Client: The target is the Pcc1-like subunit of the KEOPS complex from Haloferacales. What is its binding site like?

Consultant: It spans a helix, strands and loops, mixing hydrophobic side chains with charged and polar groups. All structures and outcomes here are computed rather than measured.

Client: The target sequence is: MAVHPCHRATDVALRLAVPRDAAGDLHAGIRATIAGRDGVDVETVDVVALRPRLNDLTVTVDASIRLAPGVEVDDLSETVGIHEARPR

The starting minibinder, 90 residues long, is: NEEEEEEEYEELIEILMIMLEELIKIIRKLKSNGNLKKSIREALDFIEDGAETLLKGLKFAKKNGIKIDPEEFLESINEMKDLVAKLKSQ

A model of the two together, with the target as the first chain:
Amino acid sequence: MAVHPCHRATDVALRLAVPRDAAGDLHAGIRATIAGRDGVDVETVDVVALRPRLNDLTVTVDASIRLAPGVEVDDLSETVGIHEARPR
Amino acid sequence: NEEEEEEEYEELIEILMIMLEELIKIIRKLKSNGNLKKSIREALDFIEDGAETLLKGLKFAKKNGIKIDPEEFLESINEMKDLVAKLKSQ
């Protein structure tokens, strides 16, 4: 993804559901989930925890992202698959 | 000591992965029955997908040095086993 001068770099902590259709690449699936919202570019992802929930898997991620003007970290929790988002 | 704890942890992770692999094999064998009710087949599909997801997660965690809680994973695996046993009895 090209660097956008108007986007701002932000470090976030995320809790999100593992995409079941990640095509065998968990890391790529996580990046796609975070970038599912317009105005969010993912620079780095560091998976720090995996926890099972019943018959499912949740991940905790430290990510460095770039946000378009008007997009806030709190907005990320509205993205399908993201349960929680906060600045770190 | 930390070396013994790390070896015990790694052994636990391997055991969890083996348990998931065996559970997946059991589910696939049950699904090979062409006369299963649709609802039972769908429930087994759901559990199989979950087991495969947990197995992928454990392999990812091992490869990348990410610590997991083995007791949480064991609890989830045992819950899946119990569900499969109930479905098998139907």
């Amino acid at each position: 993804m090209a660097v956008h001068p108007c986007h701002r770099a932000t470090d976030v902590a995320l809790r999100l559901a593992v995409p079941r259709d990640a095509a065998g690449d968990l890391h790529a699936g996580i990046r796609a989930t975070i970038a599912g919202r317009d105005g969010v570019d993912v620079e780095t992802v560091d998976v720090v925890a995996l926890r099972p929930r019943l018959n499912d898997l949740t991940v905790t991620v430290d990510a460095s992202i770039r946000l378009a003007p008007g997009v806030e970290v709190d907005d990320l929790s509205e993205t399908v698959g993201i349960h929680e988002a906060r600045p770190r | 000591n930390e070396e013994e704890e790390e070896e015990e942890y790694e052994e636990l992770i391997e055991i969890l992965m083996i348990m998931l692999e065996e559970l997946i094999k059991i589910i696939r064998k049950l699904k090979s029955n062409g006369n299963l009710k649709k609802s039972i087949r769908e429930a087994l599909d759901f559990i199989e997908d979950g087991a495969e997801t947990l197995l992928k997660g454990l392999k990812f965690a091992k490869k990348n040095g990410i610590k997991i809680d083995p007791e949480e994973f064991l609890e989830s695996i045992n819950e899946m086993k119990d569900l499969v046993a109930k479905l098998k009895s139907q």

Consultant: Each variant is compared with the parent, meaning the best design so far.

Client: What does E72F do? Binder Glu72 forms a salt bridge with target Arg51 and touches Pro52.

Consultant: Predicted binding is much weaker. No reliable pose emerges, so lost charge pairing is only a possible cause.

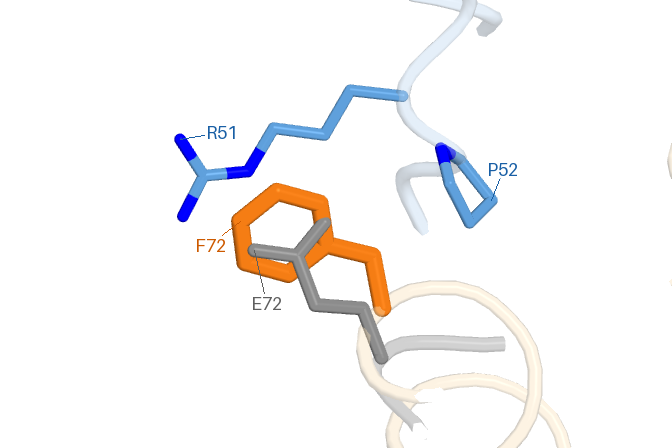
E72F beside target Arg51 and Pro52, with the old side chain gray, the new one orange and target residues blue. Only one of the repeated predictions is pictured each time, with dashes for its possible hydrogen bonds; some don't hold up in repeat predictions, and the text doesn't count them.

Client: And F73T? Binder Phe73 rests on target Pro52 and Leu57.

Consultant: It is predicted to diminish binding sharply. The binder cannot be placed confidently; threonine may be too small and polar for this hydrophobic patch.

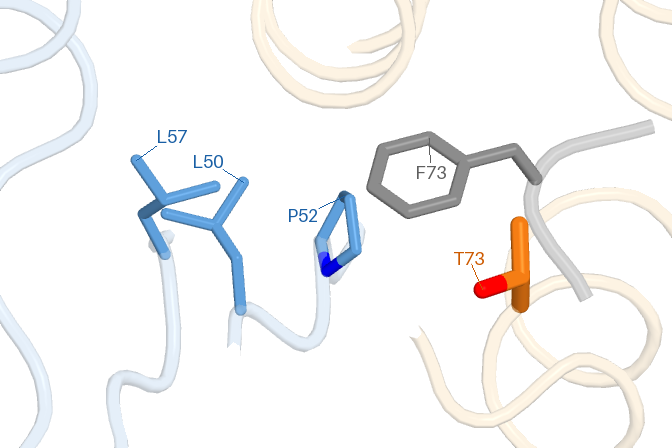
F73T with target Leu50, Pro52 and Leu57.

Client: What about L54A with F60Y? Binder Leu54 touches target Pro52, and Phe60 meets target Leu26, His27 and Val47.

Consultant: Predicted binding is far weaker, with no dependable pose. Either substitution could disturb hydrophobic packing.

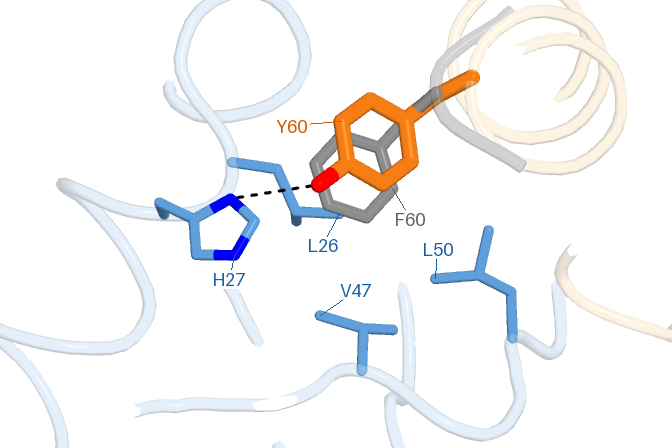
F60Y with target Leu26, His27, Val47 and Leu50.

Client: And G50Q with F73W? Binder Gly50 grazes target Arg20 and Asn55, while Phe73 covers target Pro52 and Leu57.

Consultant: Predicted binding is stronger, and this variant becomes the parent. Gln50 hydrogen-bonds to target Arg20 and the backbone of Arg53 and Asp56, while Trp73 adds target Leu50. Both plausibly fill unused space, although binder Phe46 loses its backbone hydrogen bond to target Asn55.

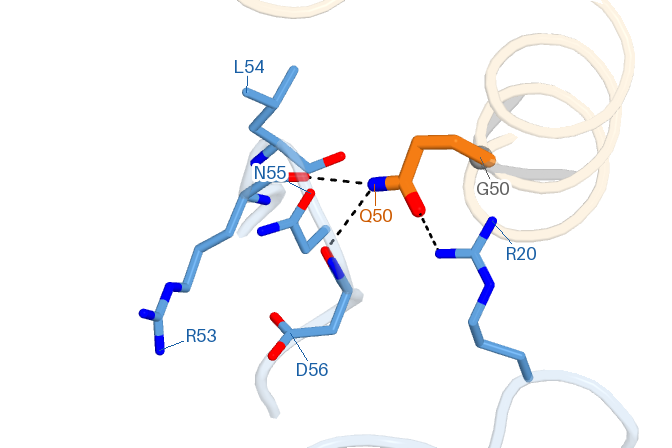
G50Q with target Arg20 and Arg53 through Asp56.

Client: How does K56D fare? Binder Lys56 lies against target Gly24.

Consultant: It is predicted to boost binding and is carried forward. Asp56 only brushes target Gly24 and Leu26, and binder Gln50 loses its bond to target Arg20, so the contacts do not explain the gain.

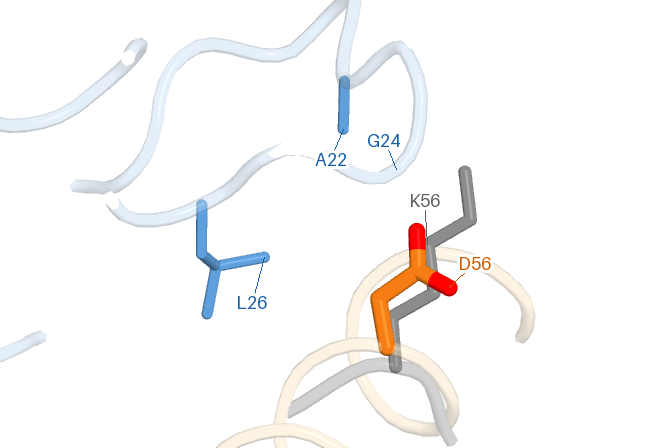
K56D near target Ala22, Gly24 and Leu26.

Client: What of F46L with Q50I? Binder Phe46 touches target Arg20 and Asn55; Gln50 bonds to the target backbone at Arg53 and Asp56.

Consultant: Predicted binding is about the same, so the parent stays. Leu46 keeps target Arg20 and Ile50 touches target Asn55. The backbone bonds vanish, suggesting they are dispensable in this pairing.

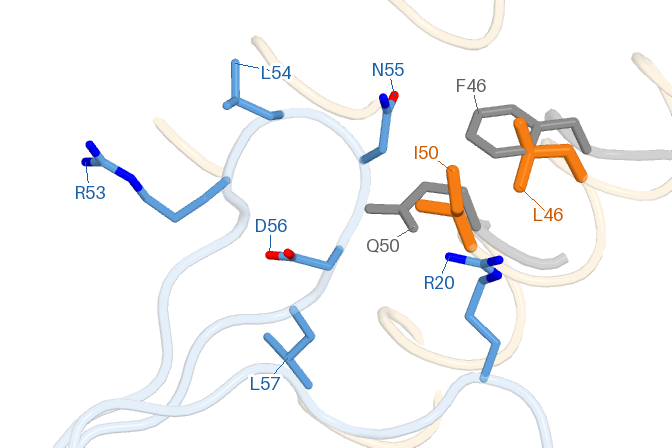
Q50I and F46L with target Arg20 and Arg53 through Leu57.

Client: And Q50E with F60Y? Binder Gln50 has those backbone bonds, and Phe60 contacts target Leu26, His27, Val47 and Leu50.

Consultant: This variant has weaker predicted binding. Glu50 loses the bond to target Arg53; Tyr60 hydrogen-bonds to target His27 but leaves Leu50. An acid beside target Asp56 may be unfavorable, as may a hydroxyl in the hydrophobic patch.

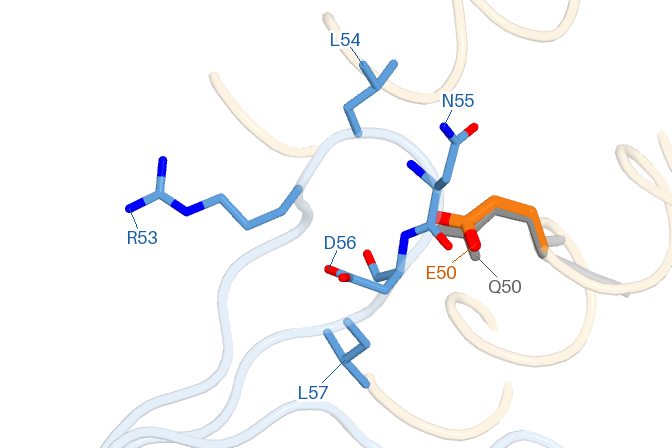
Q50E beside target Arg53 through Leu57.

Client: What about Q50A with G57A? Binder Gln50 holds the target's Arg53 loop, and Gly57 skims target Leu26, Leu50 and Leu57.

Consultant: Together they are predicted to diminish binding greatly. Ala50 loses the loop bonds. Ala57 meets target Leu57 while binder Thr53 and Leu54 lose it, so the added methyl may prop the helix away.

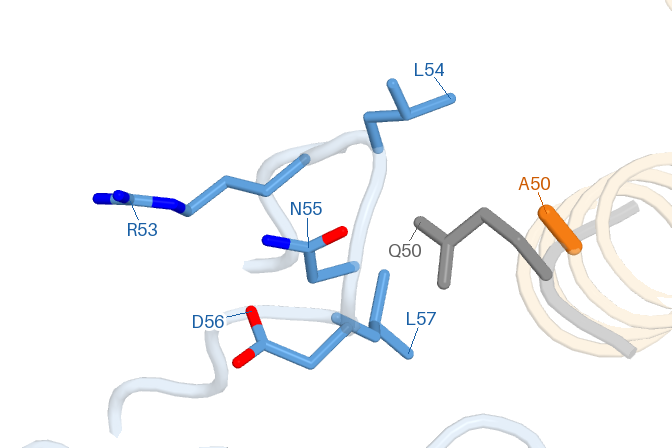
Q50A beside target Arg53 through Leu57.

Client: And Q50D with D56M? Binder Gln50 bonds to that loop, while Asp56 hardly reaches target Gly24 and Leu26.

Consultant: Predicted binding is weaker. Asp50 trades the loop bonds for a salt bridge with target Arg20, and Met56 settles against target Gly24 and Leu26. Binder Ile66 loses target Leu50; the gains apparently fail to cover the losses.

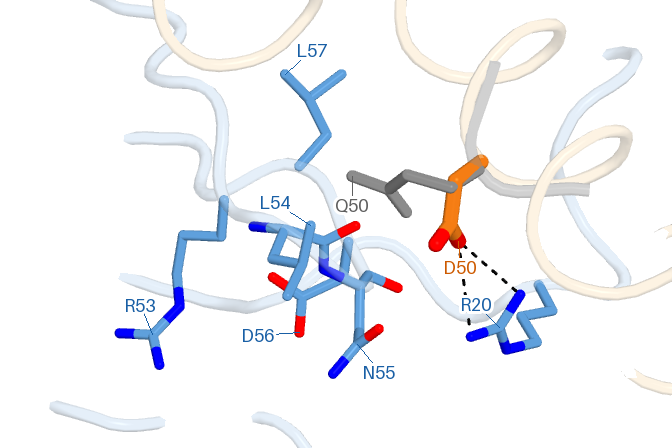
Q50D with target Arg20 and Arg53 through Leu57.

Client: How about F46D with Q50N? Binder Phe46 leans on target Arg20 and Asn55, beside Gln50 on the loop.

Consultant: Predicted binding is essentially unchanged, and the parent stays. Asp46 forms a salt bridge with target Arg20, while Asn50 keeps the bond to target Asp56. Charge pairing may offset asparagine's shorter reach.

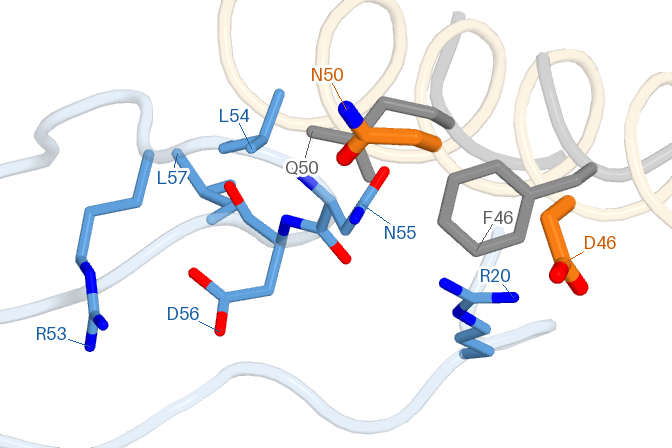
Q50N and F46D with target Arg20 and Arg53 through Leu57.

Client: And I68L with E72N? Binder Ile68 grazes target Leu50, and Glu72 pairs with target Arg51 and touches Pro52.

Consultant: The pair is predicted to diminish binding. Leu68 gains packing against target Leu50, but neutral Asn72 retains only target Pro52. The lost salt bridge is a likely cause, consistent with E72F.

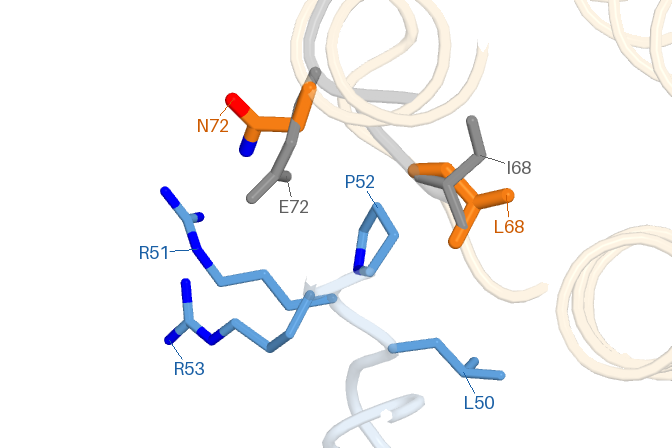
E72N and I68L with target Leu50 through Arg53.

Client: What about F46Y with F60L? Binder Phe46 meets target Arg20 and Asn55; Phe60 meets target Leu26, His27, Val47 and Leu50.

Consultant: Weaker binding is predicted. Tyr46 hydrogen-bonds to target Arg20 but leaves Asn55, and Leu60 loses target His27, perhaps because leucine reaches less far.

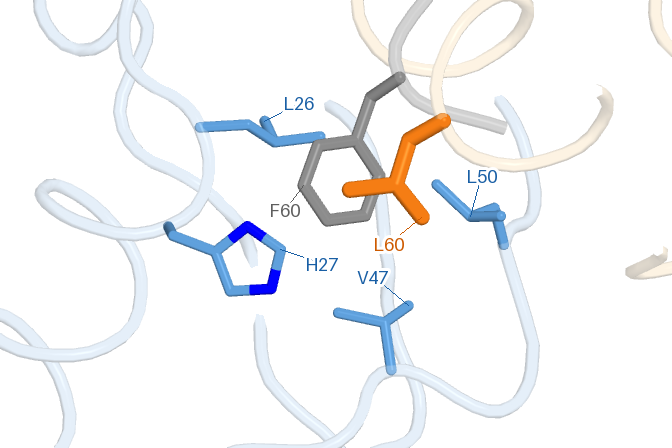
F60L with target Leu26, His27, Val47 and Leu50.

Client: And F46Y with L83F? Binder Phe46 has those same contacts, while Leu83 has no consistent target partner.

Consultant: Predicted binding is again weaker. Tyr46 hydrogen-bonds to target Arg20 and Asn55, and Phe83 finds no lasting contact, which leaves the decline unexplained.

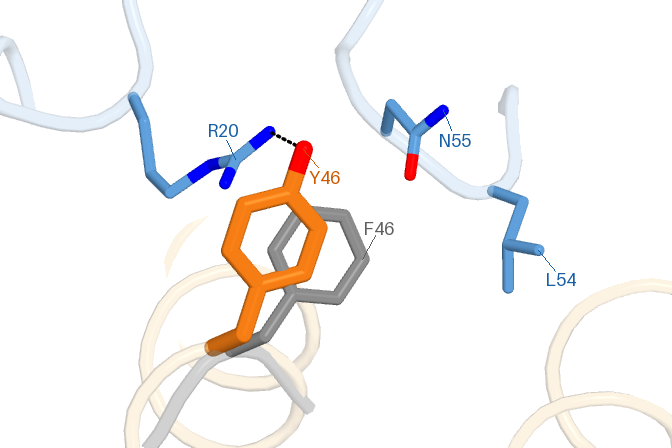
F46Y with target Arg20, Leu54 and Asn55.

Client: What does Q50Y with F60M do? Binder Gln50 bonds to the target's Arg53 loop, and Phe60 covers the patch around target Leu26.

Consultant: Predicted binding is much weaker. Both new residues keep the old partners, so contacts offer no explanation. Tyrosine's bulk might strain the fit, but neither substitution is isolated.

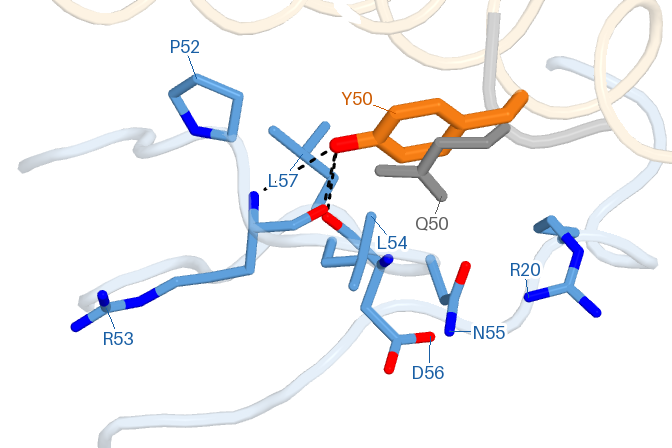
Q50Y with target Arg20 and Pro52 through Leu57.

Client: And I47R with S76T? Binder Ile47 has no stable target contact, and Ser76 touches target Pro52.

Consultant: These are predicted to boost binding, and both enter the parent. Arg47 hydrogen-bonds to target Asn55 and the Leu54 backbone, Thr76 adds target Arg53, and binder Leu83 now meets target Leu54. Engaging this loop from two helices probably helps.

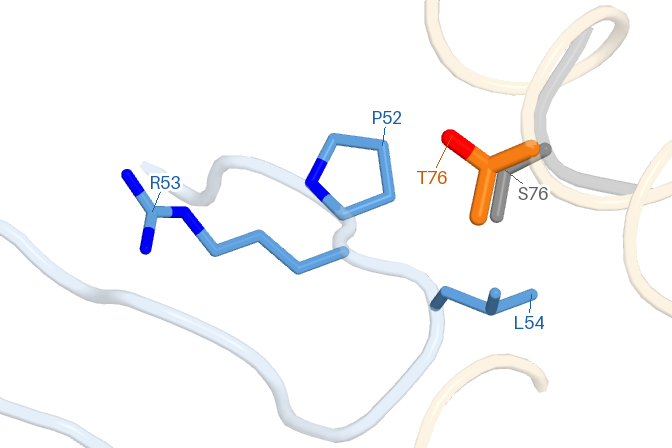
S76T with target Pro52, Arg53 and Leu54.

Client: How about D56M with G57I? Binder Asp56 now bonds to the target's Gly24 backbone and touches Leu26; Gly57 skims target Leu26, Leu50 and Leu57.

Consultant: Far weaker binding is predicted. Met56 loses that bond, and Ile57 meets target Val18 and Leu50. Binder Phe46 loses its packing and Arg47 its backbone bond, suggesting that added bulk shifts the helix.

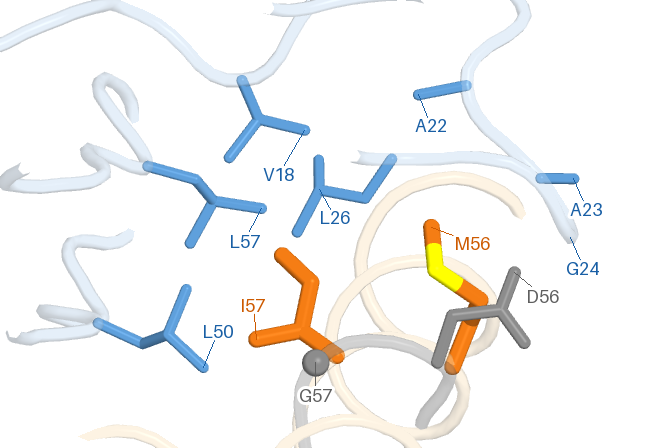
G57I and D56M with target Val18, Gly24, Leu26, Leu50 and Leu57.

Client: And G57K alone, replacing the binder glycine beside those target leucines?

Consultant: It is predicted to diminish binding severely, leaving no trustworthy pose. A long, charged side chain probably cannot fit this close hydrophobic approach.

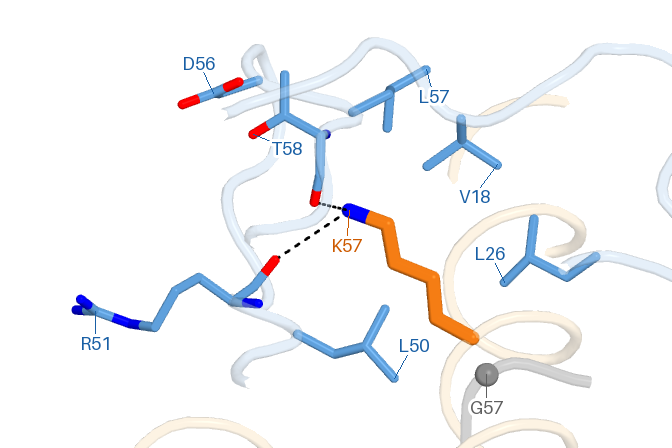
G57K with target Val18, Leu26, Leu50 and Leu57.

Client: What about T53L with F60M? Binder Thr53 touches target Leu57, and Phe60 now touches target Leu26, Val47 and Leu50.

Consultant: Predicted binding is stronger, and both are kept. Leu53 adds target Arg20, Ala22, Ala23 and Asp56, while Met60 adds target His27 and Ile30. Broader packing by leucine and flexible methionine likely outweighs contacts lost by binder Leu54 and Ile66.

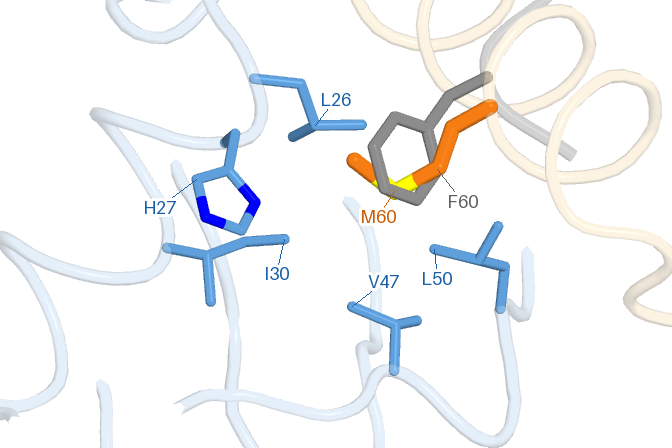
F60M with target Leu26, His27, Ile30, Val47 and Leu50.

Client: Which design is best overall?

Consultant: That variant, with far stronger predicted binding than the start and a confidently modelled interface. It carries I47R, G50Q, T53L, K56D, F60M, F73W and S76T: NEEEEEEEYEELIEILMIMLEELIKIIRKLKSNGNLKKSIREALDFREDQAELLLDGLKMAKKNGIKIDPEEWLETINEMKDLVAKLKSQ

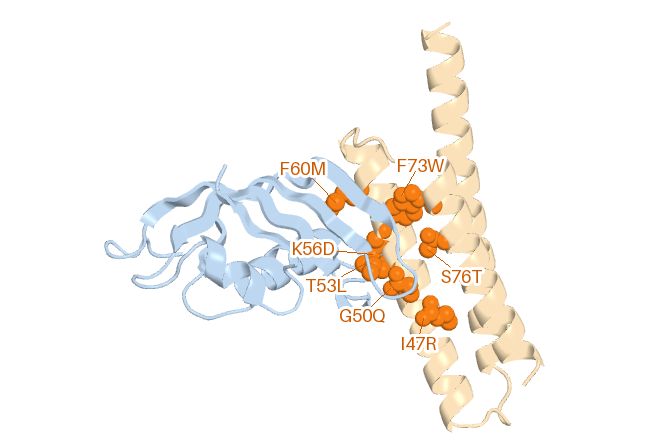
The final complex, with the target pale blue, the binder pale orange and side chains that differ from the start as orange spheres.

Client: So what does this target want from a binder?

Consultant: The predictions favor hydrophobic side chains, binder Leu53, Met60 and Trp73, over the surface around target Leu26, Leu50, Pro52 and Leu57. Along the target's Arg53 loop, they favor hydrogen bonds from binder Arg47 and Gln50, with Thr76 packing alongside. These arrive in pairs, so individual credit is uncertain. Acids suit binder positions 56 and 72, the latter pairing with target Arg51.

In the binder, the predictions argue against enlarging Gly57, shrinking the aromatic at 73 or removing the charge at 72. Less certainly, they disfavor tyrosine at 46, 50 or 60, and acids at 50.